Biochemist: The binder covers a helical, largely nonpolar face of a Fis-like bacterial DNA-binding protein, where a groove of aliphatic side chains is flanked by aromatic and charged residues. The binder is a 76-residue minibinder, and its second and third helices supply nearly all the contacts.
Target sequence: MNKFDEVTTLNGFHSPEQTETVTPQETSLRTEVDKALFRYFQHLEDAPVTDLYQMVMSEVEAPLMQAVMRYTGNNQSKASILLGLNRGTLRTKLKQYGML
Starting binder: SELERELERILAEMRSPRKREAARAFGEALVAAGERLMAEHREMGVPEEAVEDLREFFEALYRFHLRRLRRRVAQQ

Predicted structure:
């Protein structure tokens, strides 16, 4: 038997138990995202997706930045502390998303 | 949508107008971001089922937002 192919069986390790961990309303964000992305790659087939990391992360990061800036009244010092980013990094991201 | 209606129900219980405005803005931004990501994928020729999975991804973020808001209201 060819052992090389068993490296790709990580998808098969999800079967040990099918216990409900929480109610649907209390399912963790990580769990819900894992499920959605698992199905996404199953449905993606051979579609020509590139730059997925930047594409997804920018769409999540932009609303986060917008909300924090509104919450702090556009105070970059308070926003940087809240986000855990230094001021330079925050300004770079704000420019990237057109929020300067 | 049902998630947006739930957001407004939670916001009606928040005492701070400024925090309500910020919370609503975040929910609206999540919806807009999901729509942009879905549109970008459609332009790339991604199957609609995979596009729908991206919508579910952003709905998970939205539900997380609602859970945190409910906790905030319970503690005010």
């Amino acid at each position: 038997m060819n052992k090389f192919d068993e490296v790709t069986t990580l998808n098969g390790f999800h079967s040990p138990e099918q216990t409900e961990t929480v109610t649907p309303q209390e399912t963790s964000l990580r769990t819900e995202v894992d499920k959605a992305l698992f199905r996404y790659f199953q449905h993606l087939e051979d579609a020509p997706v590139t730059d997925l990391y930047q594409m997804v992360m920018s769409e999540v990061e932009a609303p986060l930045m917008q909300a924090v800036m509104r919450y702090t009244g556009n105070n970059q010092s308070k926003a940087s502390i809240l986000l855990g980013l230094n001021r330079g990094t925050l300004r770079t991201k704000l420019k990237q998303y057109g929020m300067l | 949508s049902e998630l947006e209606r739930e957001l407004e129900r939670i916001l009606a219980e928040m005492r701070s107008p400024r925090k309500r405005e910020a919370a609503r803005a975040f929910g609206e931004a999540l919806v807009a971001a999901g729509e942009r990501l879905m549109a970008e994928h459609r332009e790339m020729g991604v199957p609609e089922e995979a596009v729908e999975d991206l919508r579910e991804f952003f709905e998970a973020l939205y539900r997380f937002h609602l859970r945190r808001l409910r906790r905030r209201v319970a503690q005010q």

Structural biologist: One caution applies throughout: nobody has measured binding here, and both the structures and the effects of the swaps are what a structure prediction model computes.

Biochemist: Then take the first mutant, Glu21Asp/Leu54Met. Binder Glu21, on helix 2, has no steady partner on the target, while binder Leu54, on helix 3, lies against target Tyr40. What happens?

Structural biologist: The double mutant is predicted to strengthen binding, so both swaps enter the reference. Asp21 comes into faint contact with target Arg70, and Met54 keeps the contact with Tyr40. An acid near an arginine is plausibly helpful, but the two swaps were not separated, so neither can claim the gain.

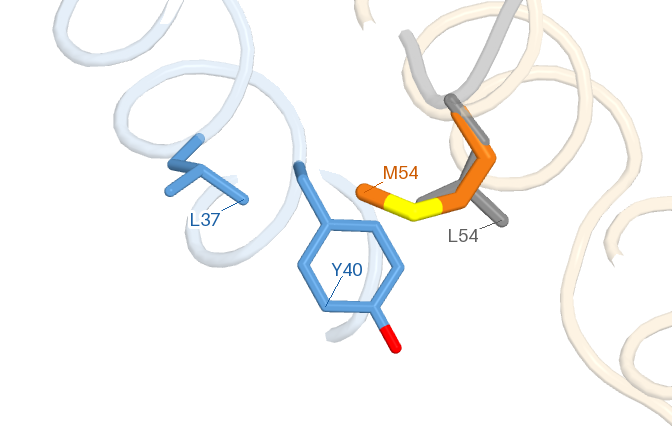
Binder swap Leu54Met beside target Leu37 and Tyr40, with the old side chain in gray, the new one in orange and the target's residues in blue. Each close-up shows one of several predicted models, with close polar atoms joined by dashes; the text follows the consensus of the predictions, so the two can differ.

Biochemist: Next is Phe26Leu/Ala29Phe/Phe64Gly. On helix 2, binder Phe26 packs against target Pro63, Leu64 and Ala67, and Ala29 touches Pro63 and Gln66. On helix 3, binder Phe64 covers target Leu29. How does the triple mutant do?

Structural biologist: The predicted effect is strongly negative, and the reference stays as it was. The model no longer places the binder with confidence, so there are no new contacts to read. The mutant removes two aromatic rings from nonpolar contacts and puts a large ring where a small alanine sat; any of these could contribute.

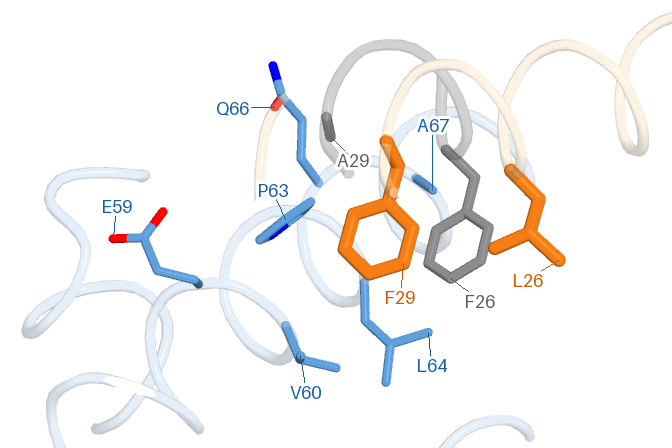
Binder swaps Ala29Phe and Phe26Leu near target Glu59, Val60, Pro63, Leu64, Gln66 and Ala67.

Biochemist: Consider Met44Gln/Phe64Ser/Arg67Asp. Binder Met44, near the end of helix 2, packs on target Val49 and Met55. Phe64 is again the residue over Leu29, and binder Arg67, further along helix 3, forms a salt bridge with target Glu32 and a side-chain hydrogen bond to the backbone of Thr27.

Structural biologist: Predicted affinity decreases sharply, and the reference is unchanged. Again the binder has no reliable placement. Two nonpolar side chains become polar, and Arg67Asp puts a negative charge where a positive one faced Glu32, a likely source of repulsion. The shares of the three swaps remain unknown.

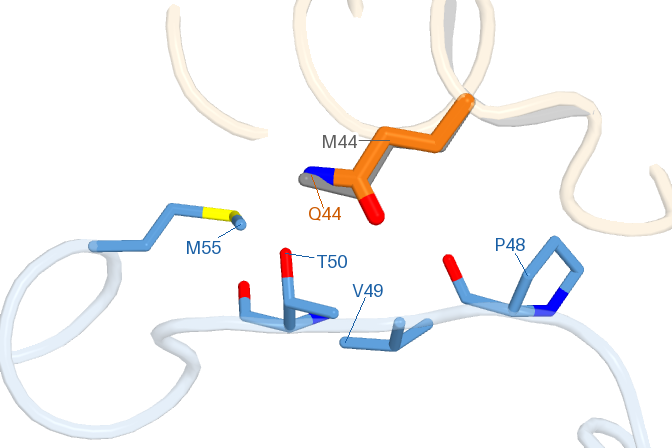
Binder swap Met44Gln, laid onto the earlier design's pose, near target Pro48, Val49, Thr50 and Met55.

Biochemist: Now a single swap, Leu61Ile. Binder Leu61 sits mid-helix 3 against target Leu29. Does moving a branch on a side chain of the same size matter?

Structural biologist: It does: the modelled interaction gets stronger, and Ile61 joins the reference. Ile61 still packs on Leu29, and binder Phe57, on the same helix, gains contact with target Leu37. The side chain stays nonpolar and equal in size, so a subtle difference in fit is the likeliest reading, though the contacts don't prove it.

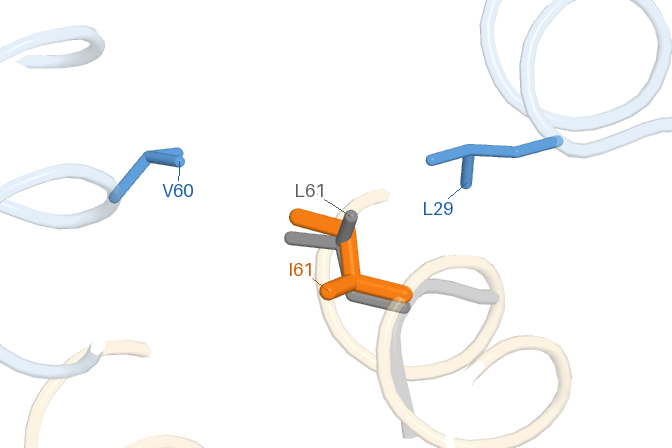
Binder swap Leu61Ile beside target Leu29 and Val60.

Biochemist: What about Asp21Tyr/Glu56Trp/Phe64Val? Asp21 lies faintly against target Arg70, binder Glu56 on helix 3 forms a salt bridge with target Arg39, and Phe64 still covers Leu29.

Structural biologist: This mutant is predicted to destabilize the complex severely, so none of its swaps is kept. The binder's position becomes uncertain. Both acids that face target arginines are gone, and Phe64 shrinks to valine; lost charge pairing is a reasonable suspect, but the trial cannot isolate it.

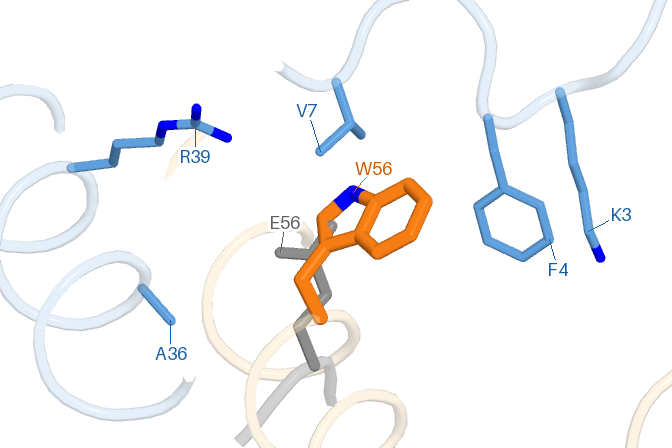
Binder swap Glu56Trp near target Lys3, Phe4, Val7, Ala36 and Arg39.

Biochemist: Ser16Asp/Lys19Leu/Arg68His mostly concerns the edge. Binder Ser16, in a loop, and Arg68, on helix 3, have no steady target contact. Binder Lys19, on helix 2, lies against target Tyr71.

Structural biologist: Predicted affinity increases, and all three swaps are carried forward. Leu19 keeps the contact with Tyr71, while Asp16 and His68 still have no steady partner. A nonpolar side chain may suit an aromatic ring better than a charged lysine, but the contacts don't show which swap matters.

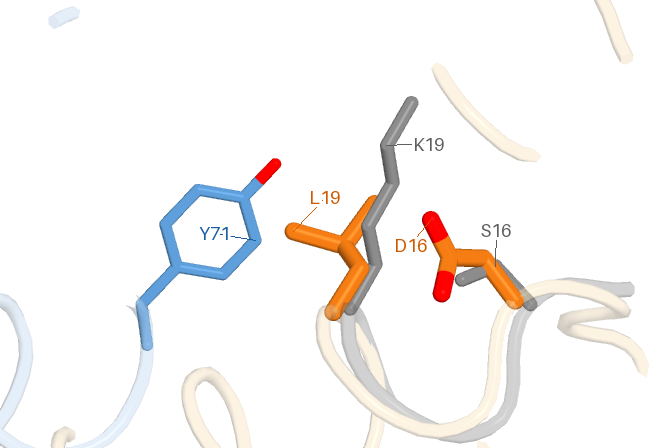
Binder swaps Lys19Leu and Ser16Asp near target Tyr71.

Biochemist: Ala33Lys is a single swap in the middle of helix 2. Binder Ala33 touches target Glu59 and Pro63. One could argue for a lysine beside that glutamate, or for leaving the small residue alone.

Structural biologist: The mutant is predicted to weaken binding, so Ala33 stays. Lys33 touches the same two residues, yet no salt bridge with Glu59 appears. The likely problem is size: a long, charged side chain now occupies a place where a methyl group fitted.

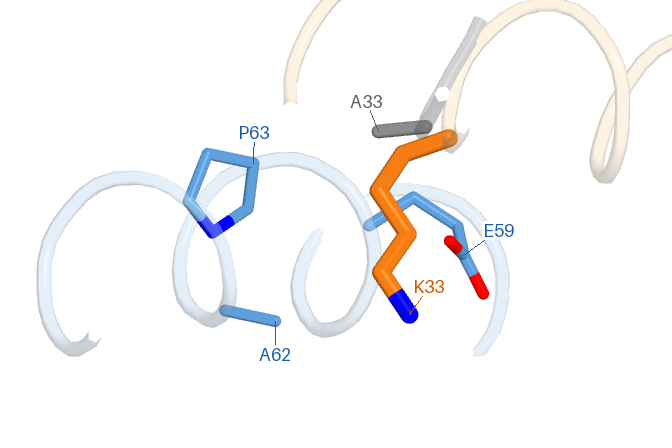
Binder swap Ala33Lys near target Glu59, Ala62 and Pro63.

Biochemist: In Asp21Ser/Ala22Ser/Met44Phe, all three positions are on helix 2. Asp21 now forms a salt bridge with target Arg70, Ala22 packs on Tyr71, and Met44 packs on Val49 and Met55.

Structural biologist: The predicted effect is negative, and the reference stands. Ser21 loses the salt bridge and only grazes Arg70; Ser22 still meets Tyr71. Phe44 keeps its old contacts and adds target Pro48. Elsewhere, binder Val46 reaches Ala47 and binder Arg71 pairs with Glu26. Losing the charge pair at 21 may outweigh these gains, but the swaps came together.

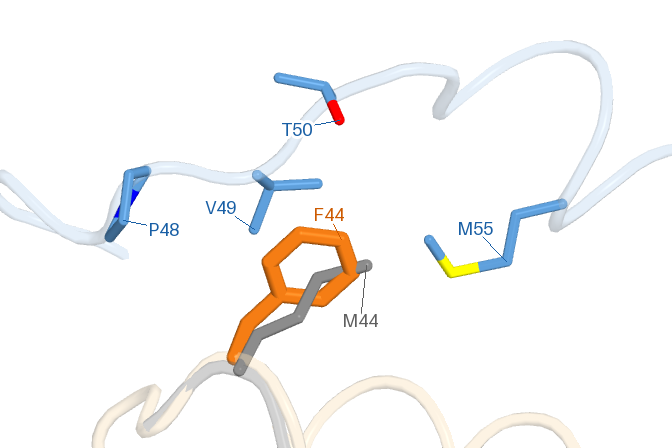
Binder swap Met44Phe near target Pro48, Val49, Thr50 and Met55.

Biochemist: Ala50Met/Phe58Tyr changes helix 3. Binder Ala50 nestles against target Tyr40, His43 and Leu44; binder Phe58 packs on Glu59 and Val60. One swap adds bulk, the other a hydroxyl.

Structural biologist: Predicted affinity drops by a large margin, and both swaps are dropped. On paper the contacts look richer: Met50 adds target Ala47, and the Tyr58 side chain hydrogen-bonds to the backbone of Glu59. However, binder Val46 loses Leu44. Crowding by the larger Met50 is one possible cause, which this pair cannot confirm.

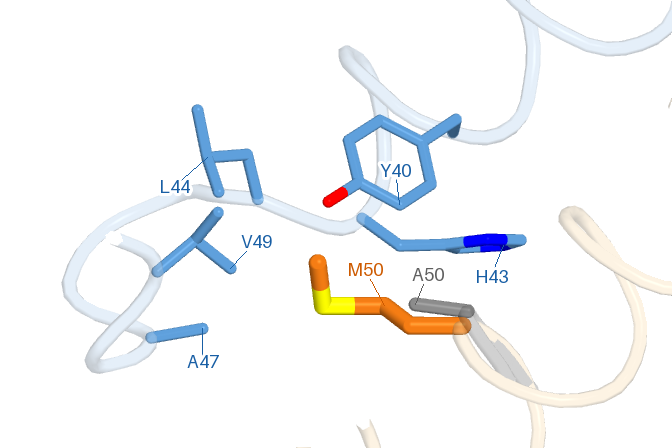
Binder swap Ala50Met near target Tyr40, His43, Leu44, Ala47 and Val49.

Biochemist: Glu43Ala removes a charge from helix 2 at a position with no steady target contact. Is the effect visible?

Structural biologist: Predicted binding is essentially unchanged, and the reference keeps Glu43. Ala43 has no steady contact either, which fits the flat result, although the modelled pose shifts somewhat for reasons the contacts don't reveal.

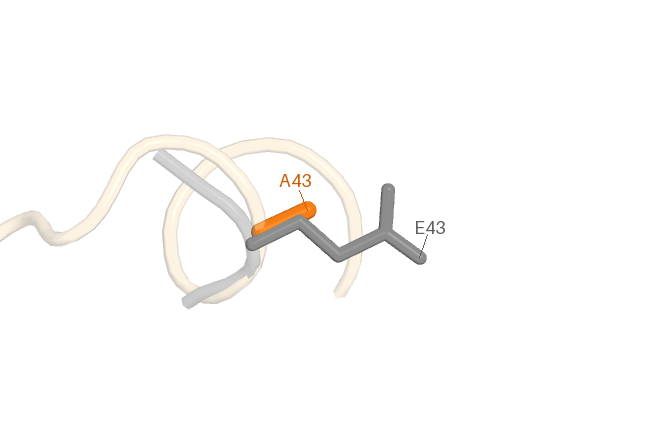
Binder swap Glu43Ala, with no target residue close enough to be drawn.

Biochemist: Arg36Phe/Phe57Trp goes to the center. Binder Arg36, on helix 2, forms a salt bridge with target Glu59. Binder Phe57, on helix 3, packs among Val33, Leu37, Val56 and Val60.

Structural biologist: The modelled interaction gets much weaker, and the reference is untouched. The model cannot settle on a placement. Arg36Phe removes the charge opposite Glu59, and Phe57Trp puts a larger ring among the target's aliphatic side chains; either could be costly, and they were not tested apart.

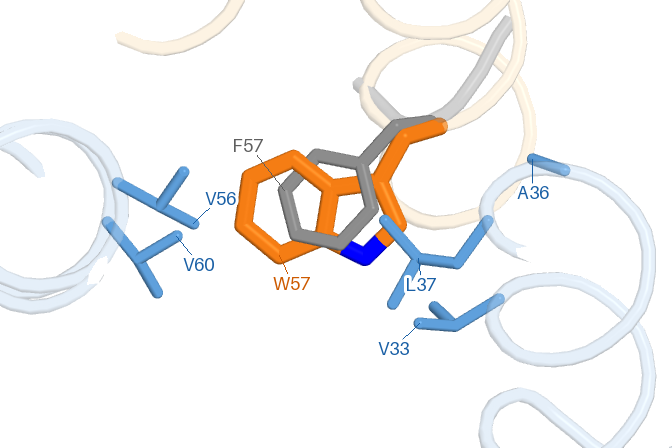
Binder swap Phe57Trp, laid onto the earlier design's pose, near target Val33, Ala36, Leu37, Val56 and Val60.

Biochemist: Leu19Ala/Leu37Val trims two helix 2 residues. Leu19 lies on target Tyr71, and binder Leu37 packs on Met55, Val56 and Glu59.

Structural biologist: The slimmer pair is predicted to stabilize the complex, and both swaps are adopted. Ala19 still meets Tyr71, while Val37 keeps Met55 and Glu59 but gives up Val56. Binder Leu30 also loses Pro63, and Phe57 loses Val60. Fewer contacts with a better prediction is a result the contact list does not explain.

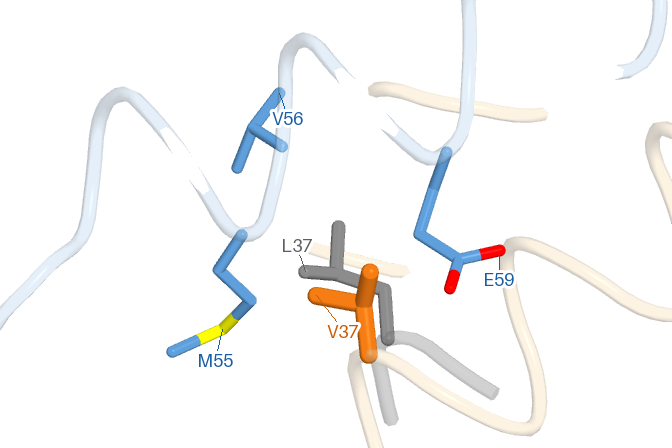
Binder swap Leu37Val near target Met55, Val56 and Glu59.

Biochemist: Val37Leu/Asp53Ala/Arg63Gln restores the leucine and changes two charged residues on helix 3. Binder Asp53 has a salt bridge with target Arg39, a side-chain hydrogen bond to the backbone of Tyr40 and another hydrogen bond to His43. Binder Arg63 pairs with Glu32.

Structural biologist: This mutant is predicted to weaken binding, so the reference holds. Ala53 still touches Arg39 and Tyr40 but has lost the polar links, Gln63 has no steady contact, and binder Arg67 also loses its salt bridge with Glu32. Leu37 keeps only Met55. Small gains at Asp21, Leu30 and Val46 don't compensate. Lost charge pairing is the natural inference, without a verdict on each swap.

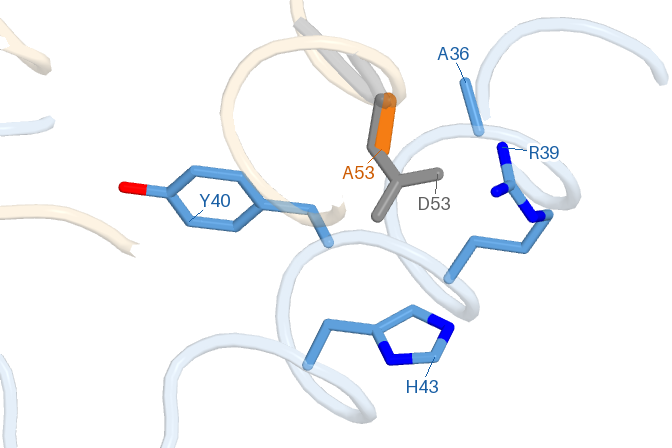
Binder swap Asp53Ala near target Ala36, Arg39, Tyr40 and His43.

Biochemist: Met44Tyr tests that position alone. Met44 packs on target Val49 and Met55; tyrosine offers a ring and a hydroxyl.

Structural biologist: Predicted affinity decreases, and Met44 remains. Tyr44 gains Pro48 and hydrogen bonds to both the side chain and the backbone of Thr50, and Val46 picks up Ala47, but the contact with Met55 disappears. The new polar links apparently don't repay that nonpolar loss.

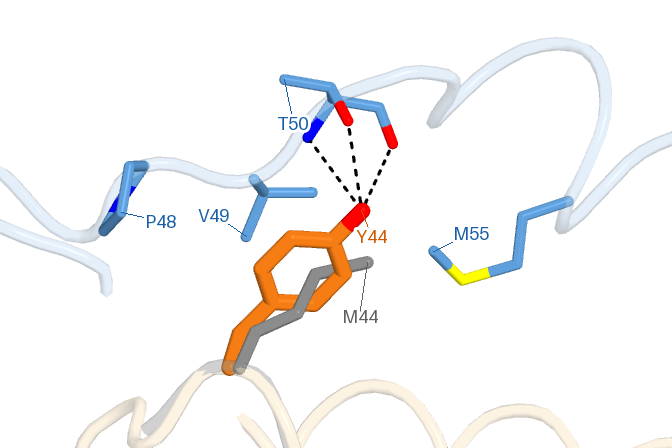
Binder swap Met44Tyr near target Pro48, Val49, Thr50 and Met55.

Biochemist: Asp16Ser/Arg18Gln returns to the edge. Loop residue Asp16 now just reaches target Tyr71, and binder Arg18, at the start of helix 2, packs on the same ring.

Structural biologist: The predicted effect is negative, and large; the reference keeps both residues. Ser16 has no steady contact, Gln18 exchanges its packing for a side-chain hydrogen bond to the backbone of Tyr71, and Ala19 lets go of that ring too. Weaker cover over Tyr71 may be part of the cause, though so large a drop is more than these contacts explain.

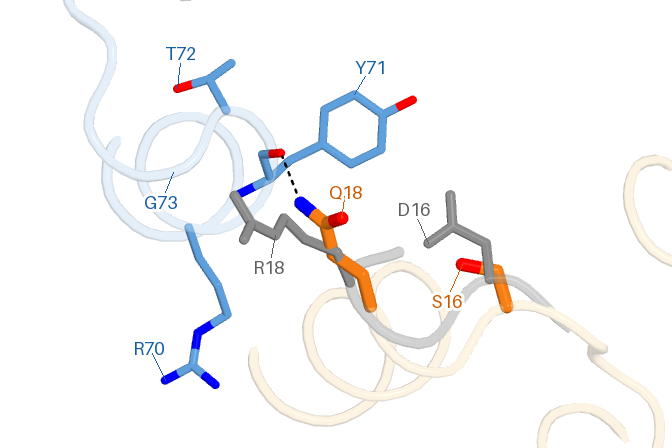
Binder swaps Arg18Gln and Asp16Ser near target Arg70, Tyr71, Thr72 and Gly73.

Biochemist: And Leu30Ile? Binder Leu30, on helix 2, only brushes target Pro63.

Structural biologist: No real change is predicted, so Leu30 stays. Ile30 packs more firmly on Pro63, but the two side chains are equally nonpolar and equal in size, which fits the even result.

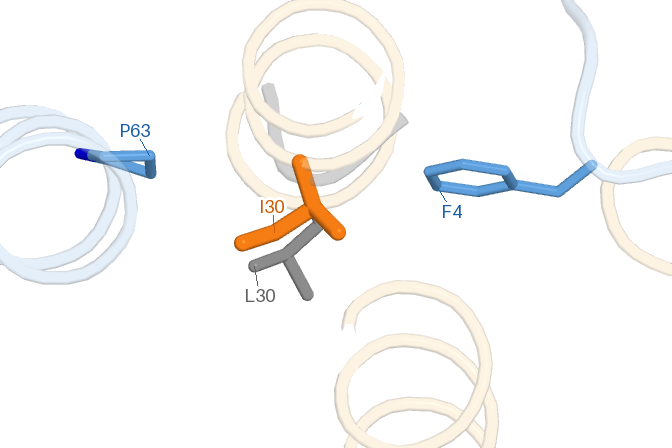
Binder swap Leu30Ile near target Phe4 and Pro63.

Biochemist: Which design is the overall best, then?

Structural biologist: It is the reference left standing, with Ser16Asp, Lys19Ala, Glu21Asp, Leu37Val, Leu54Met, Leu61Ile and Arg68His relative to the start. Its predicted binding is far stronger than the starting design's.
Final binder: SELERELERILAEMRDPRARDAARAFGEALVAAGERVMAEHREMGVPEEAVEDMREFFEAIYRFHLRHLRRRVAQQ

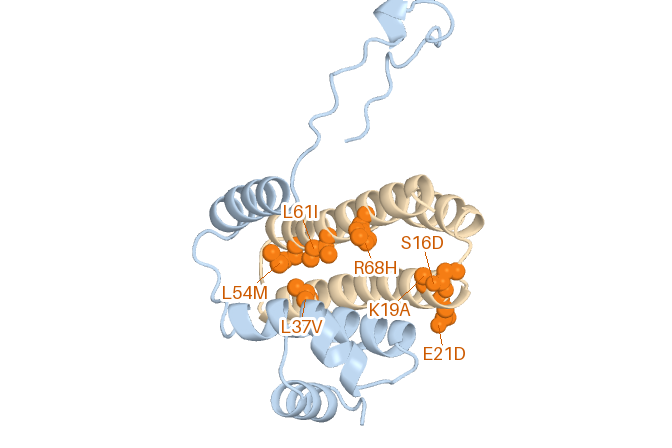
The whole final complex, with the target in pale blue, the binder in pale orange and the side chains that differ from the start as orange spheres.

Biochemist: So what does this target want from a binder?

Structural biologist: The predictions favor a nonpolar core with charges matched around it. Met44 suits the patch by Val49 and Met55: Gln, Phe and Tyr all accompany losses there, and Tyr does so alone. Position 33 wants a small residue, as the lone lysine swap shows, and position 61 prefers isoleucine to leucine. Phe64, over Leu29, looks worth keeping, since all three mutants that replace it fare far worse, always with other swaps present.

Around that core, the predictions favor acids at 21, 53 and 56 facing Arg70 and Arg39, and arginines at 36, 63 and 67 facing Glu59 and Glu32. That evidence comes from combined swaps, so it is suggestive only. Near Tyr71, Arg18 appears useful, and a small alanine at 19 is compatible with the best prediction. Val37 also belongs to that design, though its own share is unknown.

Positions 43 and 30 tolerate the single swaps tried. What to avoid is bulk at 33, replacing Met44 for the sake of extra hydrogen bonds, and, more tentatively, breaking charge pairs or enlarging Ala50 and Phe57. A longer contact list alone is a poor guide: several mutants gain contacts and still lose predicted affinity.